Client: An aspartate on a strand stands out in this site, among lysines and aliphatic side chains. The target is RQC P-site tRNA stabilizing factor, and the binder is an antibody Fv.

Target: MRVDKFLNVVNITKRRAISEDMCKSGVVGINGVIVKASKEVKVDDIITLHFTEYTQKYKVLALPSTKSIPKNAQNEYVVKL

Starting Fv: VH: EVKLLESGPGLVAPSESLSITCTISGFSLKDAHISWIRQPPGKGLEWLGVIHIGGSTSFNSLFKSRLSITRDNSKSQVFLEMDSLQTDDTAMYYCAKGYGSAFLLYWGQGTSVTVSS VL: EIVMTQSPKFMSTSIGDRVNITCKATQNVDKLVTWYQQKPGQSPQALIFLASERYTGVPARFTGSGSGTDFTLTINNVKSEDLADYFCLQGFSSPRTFGSGTKLEIK

How do they meet?

Consultant: Every structure and outcome here is computed, with nothing measured at the bench. Numbering is sequential along each chain; antibody residues are marked heavy or light, and the rest are the target's.

That aspartate, Asp44, forms a salt bridge with light Arg96, as Lys57 does with light Asp30. Light Leu32 and Phe92 meet the strands around Lys59, heavy Phe103 covers Val79, and heavy His33, Ile53 and Tyr99 face the helical Asn75 to Tyr77.

Client: What does heavy p.Ala102Val do, in CDR-H3?

Consultant: Predicted affinity rises, making this design the incumbent, our best so far. Alanine only grazes Leu61, whereas valine rests against both Leu61 and Lys59. Its extra methyl groups probably fill nonpolar space there.

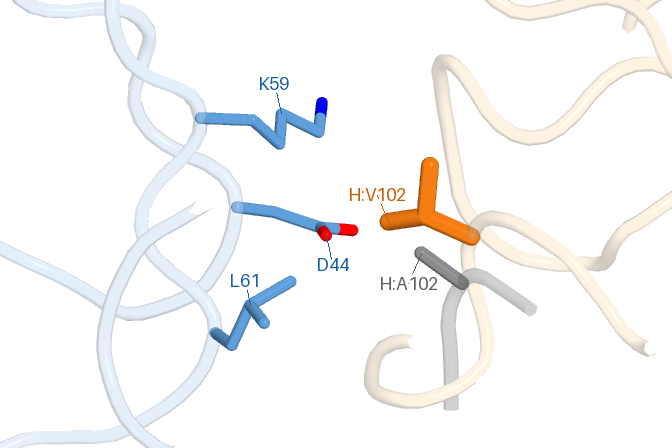
Heavy p.Ala102Val, old side chain gray and new orange, with target Asp44, Lys59 and Leu61 in blue. In every panel, a dashed line is a polar contact in that particular model; the text counts only contacts that most of the models share.

Client: And heavy p.Tyr99Asn, in the same loop?

Consultant: It scores about level, so the incumbent stays. The ring's packing against Asn75 and Val79 gives way to glancing contacts, while light Lys31 gains Leu81, perhaps compensating.

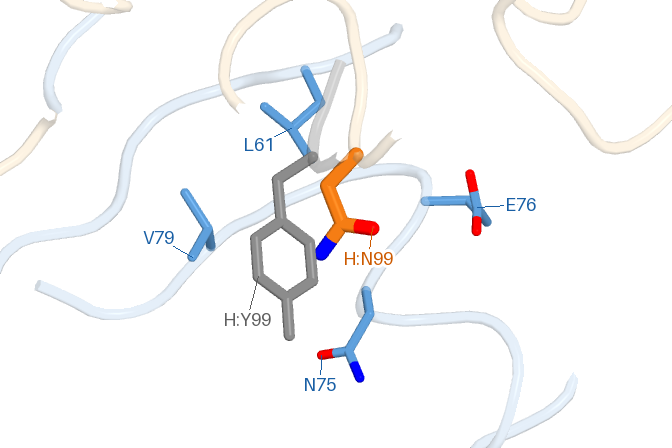
Heavy p.Tyr99Asn with target Leu61, Asn75, Glu76 and Val79.

Client: What about heavy p.Ser28Pro + p.Ser101Asp?

Consultant: The predicted effect is neutral, and neither is kept. Heavy position 28, in CDR-H1, makes no lasting target contact either way. Heavy Asp101 sits near the like-charged Asp44, where serine had no steady partner.

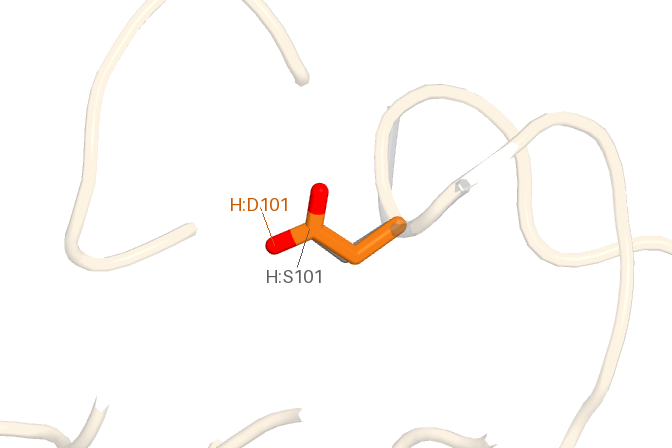
Heavy p.Ser101Asp, with no target residue close enough to draw.

Client: Heavy p.Asp31His + p.Val102Ile?

Consultant: The pair scores below the incumbent. In CDR-H1, heavy His31 skims Glu76, as aspartate did, and also Tyr77. Heavy Ile102 keeps Leu61 but loses Lys59, so the larger side chain may fit less well, though its effect isn't isolated.

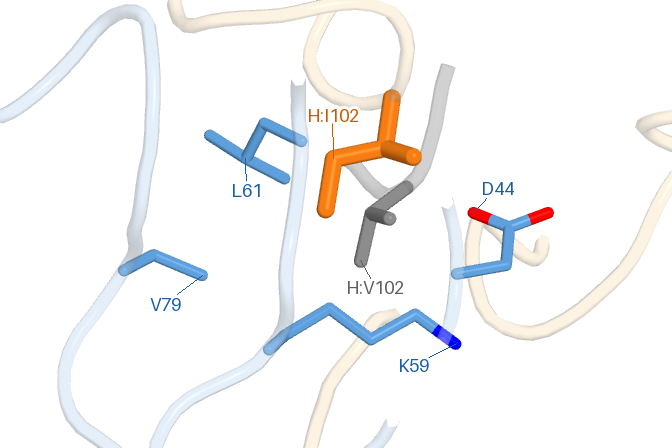
Heavy p.Val102Ile with target Asp44, Lys59, Leu61 and Val79.

Client: How does heavy p.Gly100Ile fare?

Consultant: It is strongly disfavored by the calculation. This CDR-H3 glycine just brushes Leu61; with isoleucine, the antibody cannot be placed reliably. The loop may lack room for a side chain, or need glycine's backbone freedom.

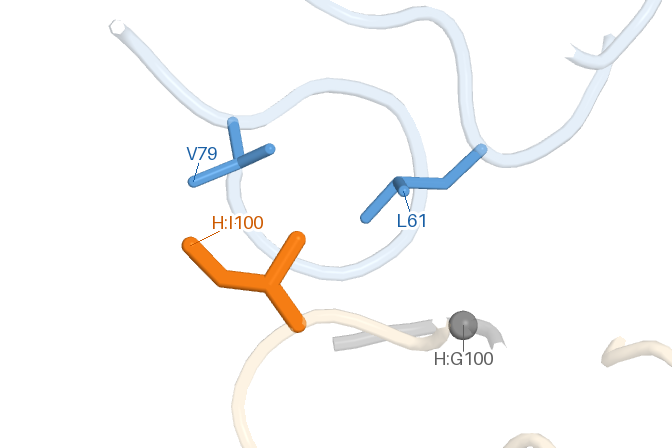
Heavy p.Gly100Ile overlaid on the earlier pose, with target Leu61 and Val79.

Client: And light p.Asp30Ser + p.Arg96Lys?

Consultant: Predicted affinity falls sharply. These CDR-L1 and CDR-L3 replacements alter the partners of Lys57 and Asp44 together, and no dependable complex emerges. Disrupted salt bridges are a plausible cause, but the blame can't be divided.

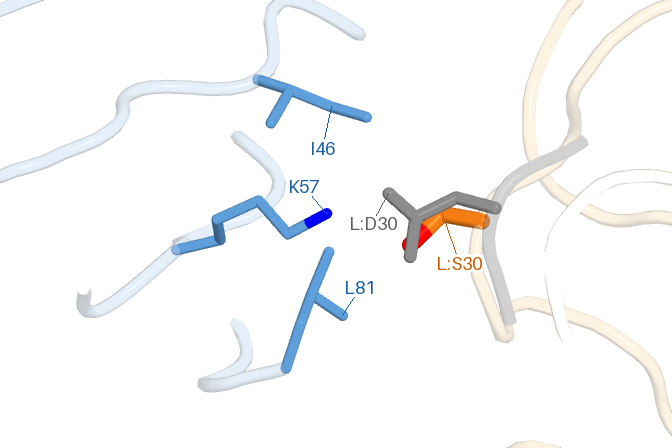
Light p.Asp30Ser overlaid on the earlier pose, with target Ile46, Lys57 and Leu81.

Client: What of heavy p.Gly100Lys + light p.Ser94Ile?

Consultant: This design is expected to be a much weaker binder. The original residues lightly touch Leu61 and Asp44, respectively, and the new binding arrangement is uncertain. That fits a need for the glycine, although the CDR-L3 replacement could contribute.

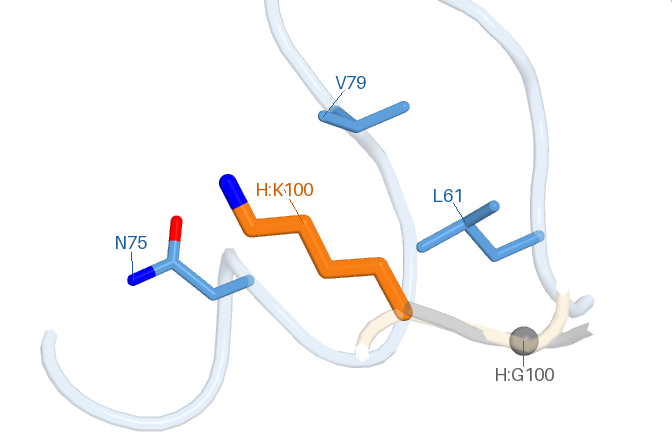
Heavy p.Gly100Lys with target Leu61, Asn75 and Val79.

Client: Heavy p.His52Tyr + p.Ser101Asp?

Consultant: The pair is favored by the calculation and becomes the incumbent. In CDR-H2, heavy Tyr52 lies against Val43, which histidine hardly reached, while heavy Asp101 again neighbors Asp44. Heavy His33 moves its hydrogen bond from the backbone of Glu76 to that of Leu61, and light Phe92 leaves Ile46. Better coverage of Val43 may explain the gain, since the aspartate's earlier pairing was neutral, but neither replacement appears alone.

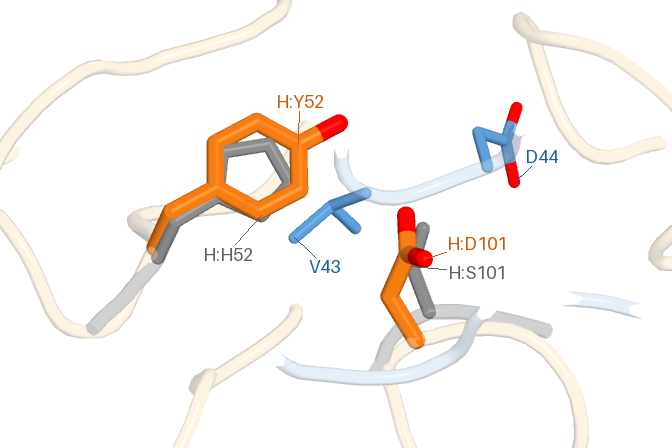
Heavy p.His52Tyr + p.Ser101Asp with target Val43 and Asp44, the old binder overlaid on the new pose.

Client: What about light p.Arg96Lys by itself?

Consultant: The predicted effect is strongly negative. Lysine keeps the charge but loses the Asp44 salt bridge. The Lys57 bridge, the Val43 packing and light Phe92's backbone hydrogen bond to Lys59 also go. Arginine's longer reach and forked guanidinium group seem to steady the wider interface.

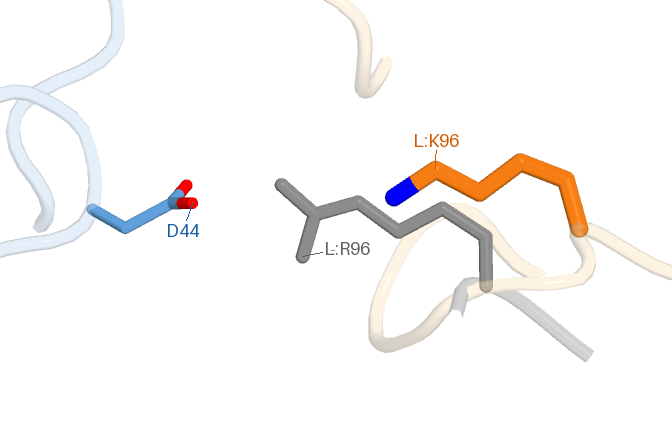
Light p.Arg96Lys with target Asp44.

Client: And heavy p.Asp101Glu?

Consultant: It scores below the incumbent. The longer acid still lies near Asp44 and might feel more repulsion. Yet light Leu50 and Phe92 gain packing, so the contacts don't fully explain the drop.

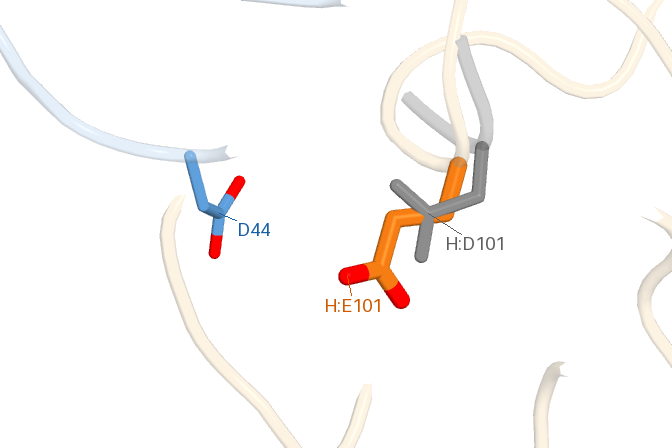
Heavy p.Asp101Glu with target Asp44.

Client: How about heavy p.Tyr52Arg + p.Tyr99Leu?

Consultant: The predicted effect is positive, and both pass into a new incumbent. Heavy Arg52 still packs against Val43, presumably using its aliphatic stem. Heavy Leu99 makes only faint contacts where tyrosine leaned on Asn75 and Glu76. Meanwhile, heavy His33 regains the Glu76 backbone and heavy Ile53 settles against Glu76 and Tyr77. Better seating on the helix may be the benefit, with neither replacement earning sole credit.

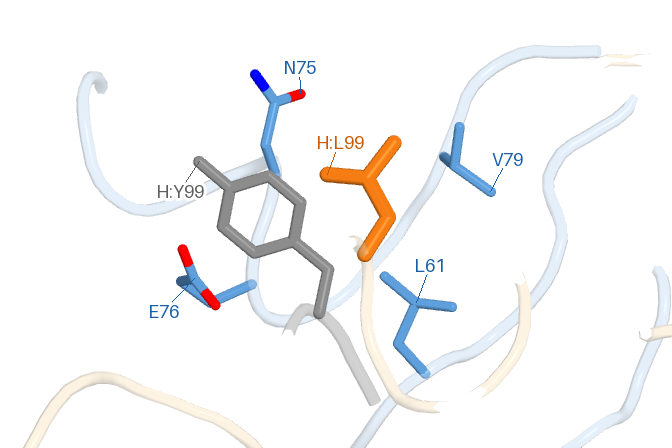
Heavy p.Tyr99Leu with target Leu61, Asn75, Glu76 and Val79.

Client: Light p.Leu32Asp, in CDR-L1?

Consultant: Predicted affinity falls steeply. Leucine nestles against Lys59 and Leu81, while aspartate yields no trustworthy pose. Despite the lysine's charge, this spot apparently wants nonpolar packing, and burying a carboxylate is costly.

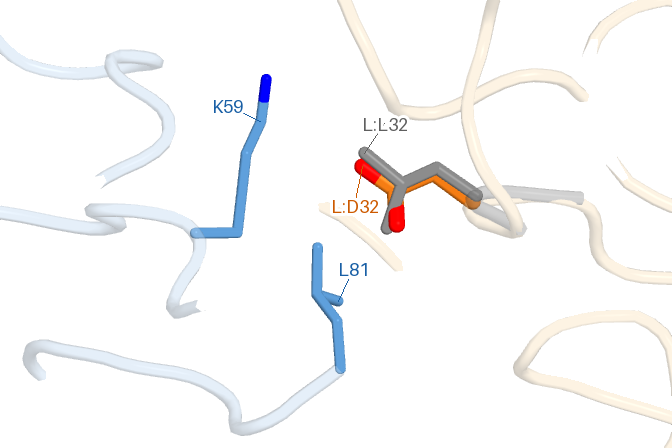
Light p.Leu32Asp overlaid on the earlier pose, with target Lys59 and Leu81.

Client: And light p.Arg96Gln?

Consultant: It is heavily disfavored by the calculation. Glutamine can donate hydrogen bonds but cannot replace arginine's salt bridge to Asp44, which may be why no convincing complex forms.

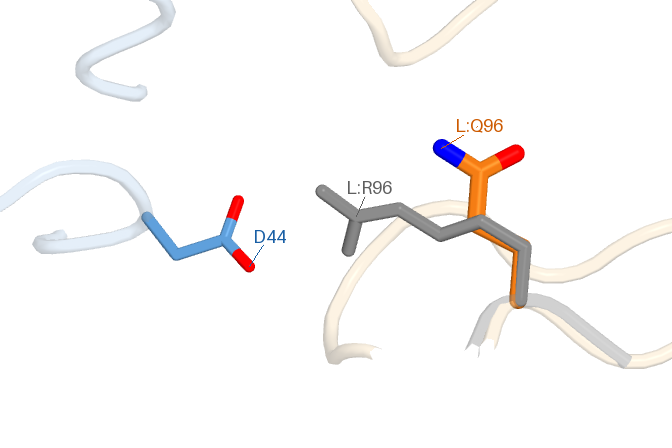
Light p.Arg96Gln overlaid on the earlier pose, with target Asp44.

Client: What happens with heavy p.Asp31His + p.Leu99Tyr?

Consultant: Predicted affinity hardly moves, and the incumbent stands. Heavy position 31 still only grazes Glu76, while tyrosine restores packing on Asn75 and Val79. More contact need not mean a better design.

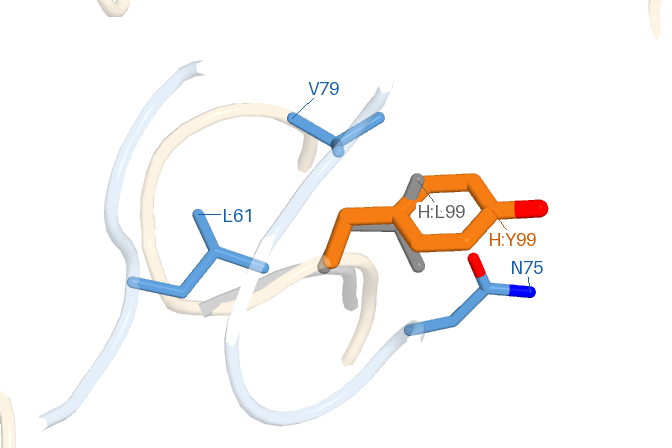
Heavy p.Leu99Tyr with target Leu61, Asn75 and Val79.

Client: Heavy p.His33Ser + light p.Gly91Asp?

Consultant: This is expected to be a weaker binder. In CDR-H1, the short serine gives up histidine's packing and hydrogen bond with Glu76. The backbone of light Asp91, in CDR-L3, bonds to Lys59, which glycine merely brushed, and heavy Gly100 gains a backbone bond with Asn75. These gains may not repay the histidine's loss, though either replacement could be responsible.

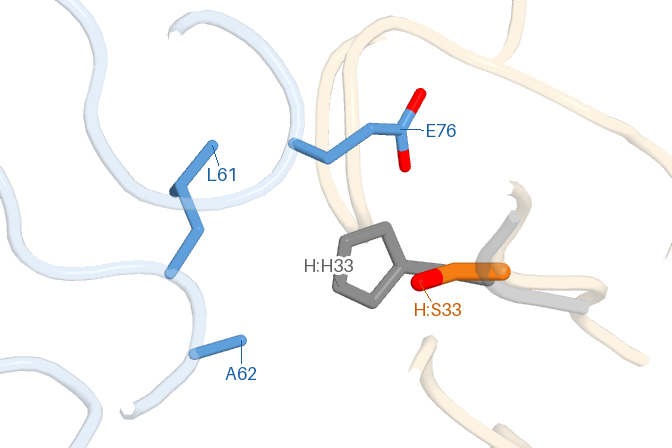
Heavy p.His33Ser with target Leu61, Ala62 and Glu76.

Client: And heavy p.Asp31Lys?

Consultant: It scores about the same and isn't kept. Both side chains scarcely reach Glu76, probably too loosely for the charge reversal to matter.

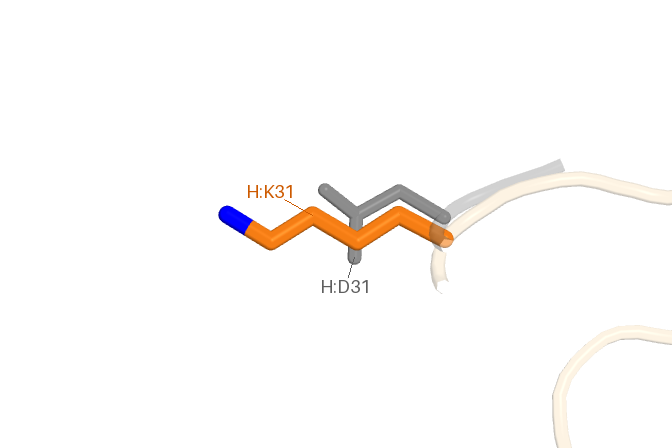
Heavy p.Asp31Lys, with no target residue near enough to show.

Client: What about heavy p.Gly100Asp + p.Phe103Leu?

Consultant: The design scores far below the incumbent. CDR-H3 loses both the glycine beside Leu61 and the ring on Val79, and its placement becomes unreliable. Losing glycine could suffice, so the ring's importance remains open.

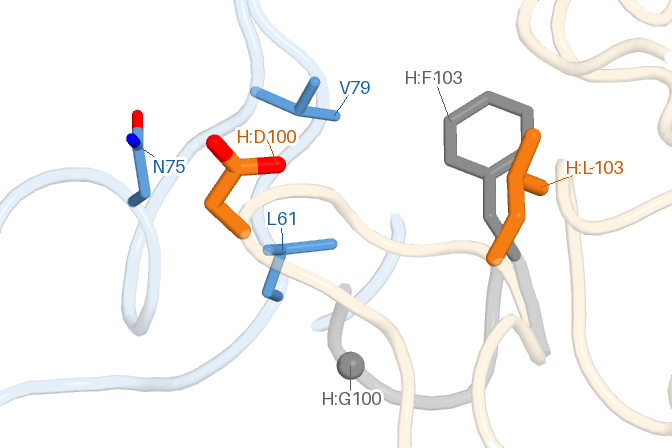
Heavy p.Gly100Asp + p.Phe103Leu overlaid on the earlier pose, with target Leu61, Asn75 and Val79.

Client: Which design is best overall?

Consultant: The one carrying heavy p.His52Arg + p.Tyr99Leu + p.Ser101Asp + p.Ala102Val, with the light chain unchanged. It is expected to be a much stronger binder than the start, and its interface is confidently modelled.

Final Fv: VH: EVKLLESGPGLVAPSESLSITCTISGFSLKDAHISWIRQPPGKGLEWLGVIRIGGSTSFNSLFKSRLSITRDNSKSQVFLEMDSLQTDDTAMYYCAKGLGDVFLLYWGQGTSVTVSS VL: EIVMTQSPKFMSTSIGDRVNITCKATQNVDKLVTWYQQKPGQSPQALIFLASERYTGVPARFTGSGSGTDFTLTINNVKSEDLADYFCLQGFSSPRTFGSGTKLEIK

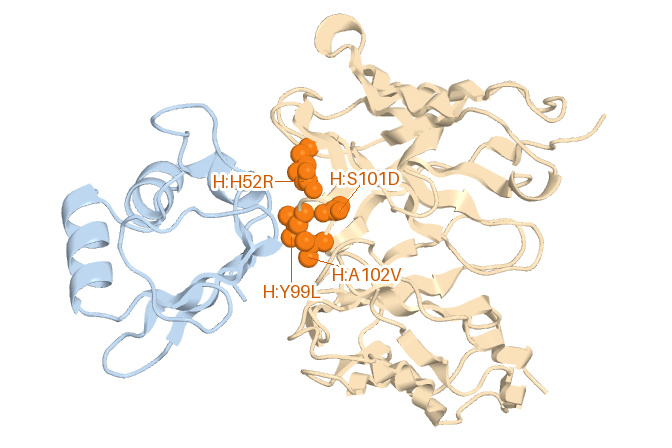
The whole final complex, target pale blue and binder pale orange, with side chains that differ from the start as orange spheres.

Client: So what does this target want?

Consultant: The predictions favor arginine at light 96 for Asp44, nonpolar leucine at light 32 against Lys59 and Leu81, compact valine at heavy 102 against Lys59 and Leu61, and glycine at heavy 100. With less certainty, because the evidence comes from paired replacements, they favor a large side chain reaching Val43 from heavy 52, heavy His33 at Glu76, light Asp30 at Lys57 and heavy Phe103 on Val79. Heavy 31 and 99 appear tolerant.

They argue against lysine or glutamine at light 96, an acid at light 32, bulky or charged residues at heavy 100, and lengthening heavy Asp101 to glutamate.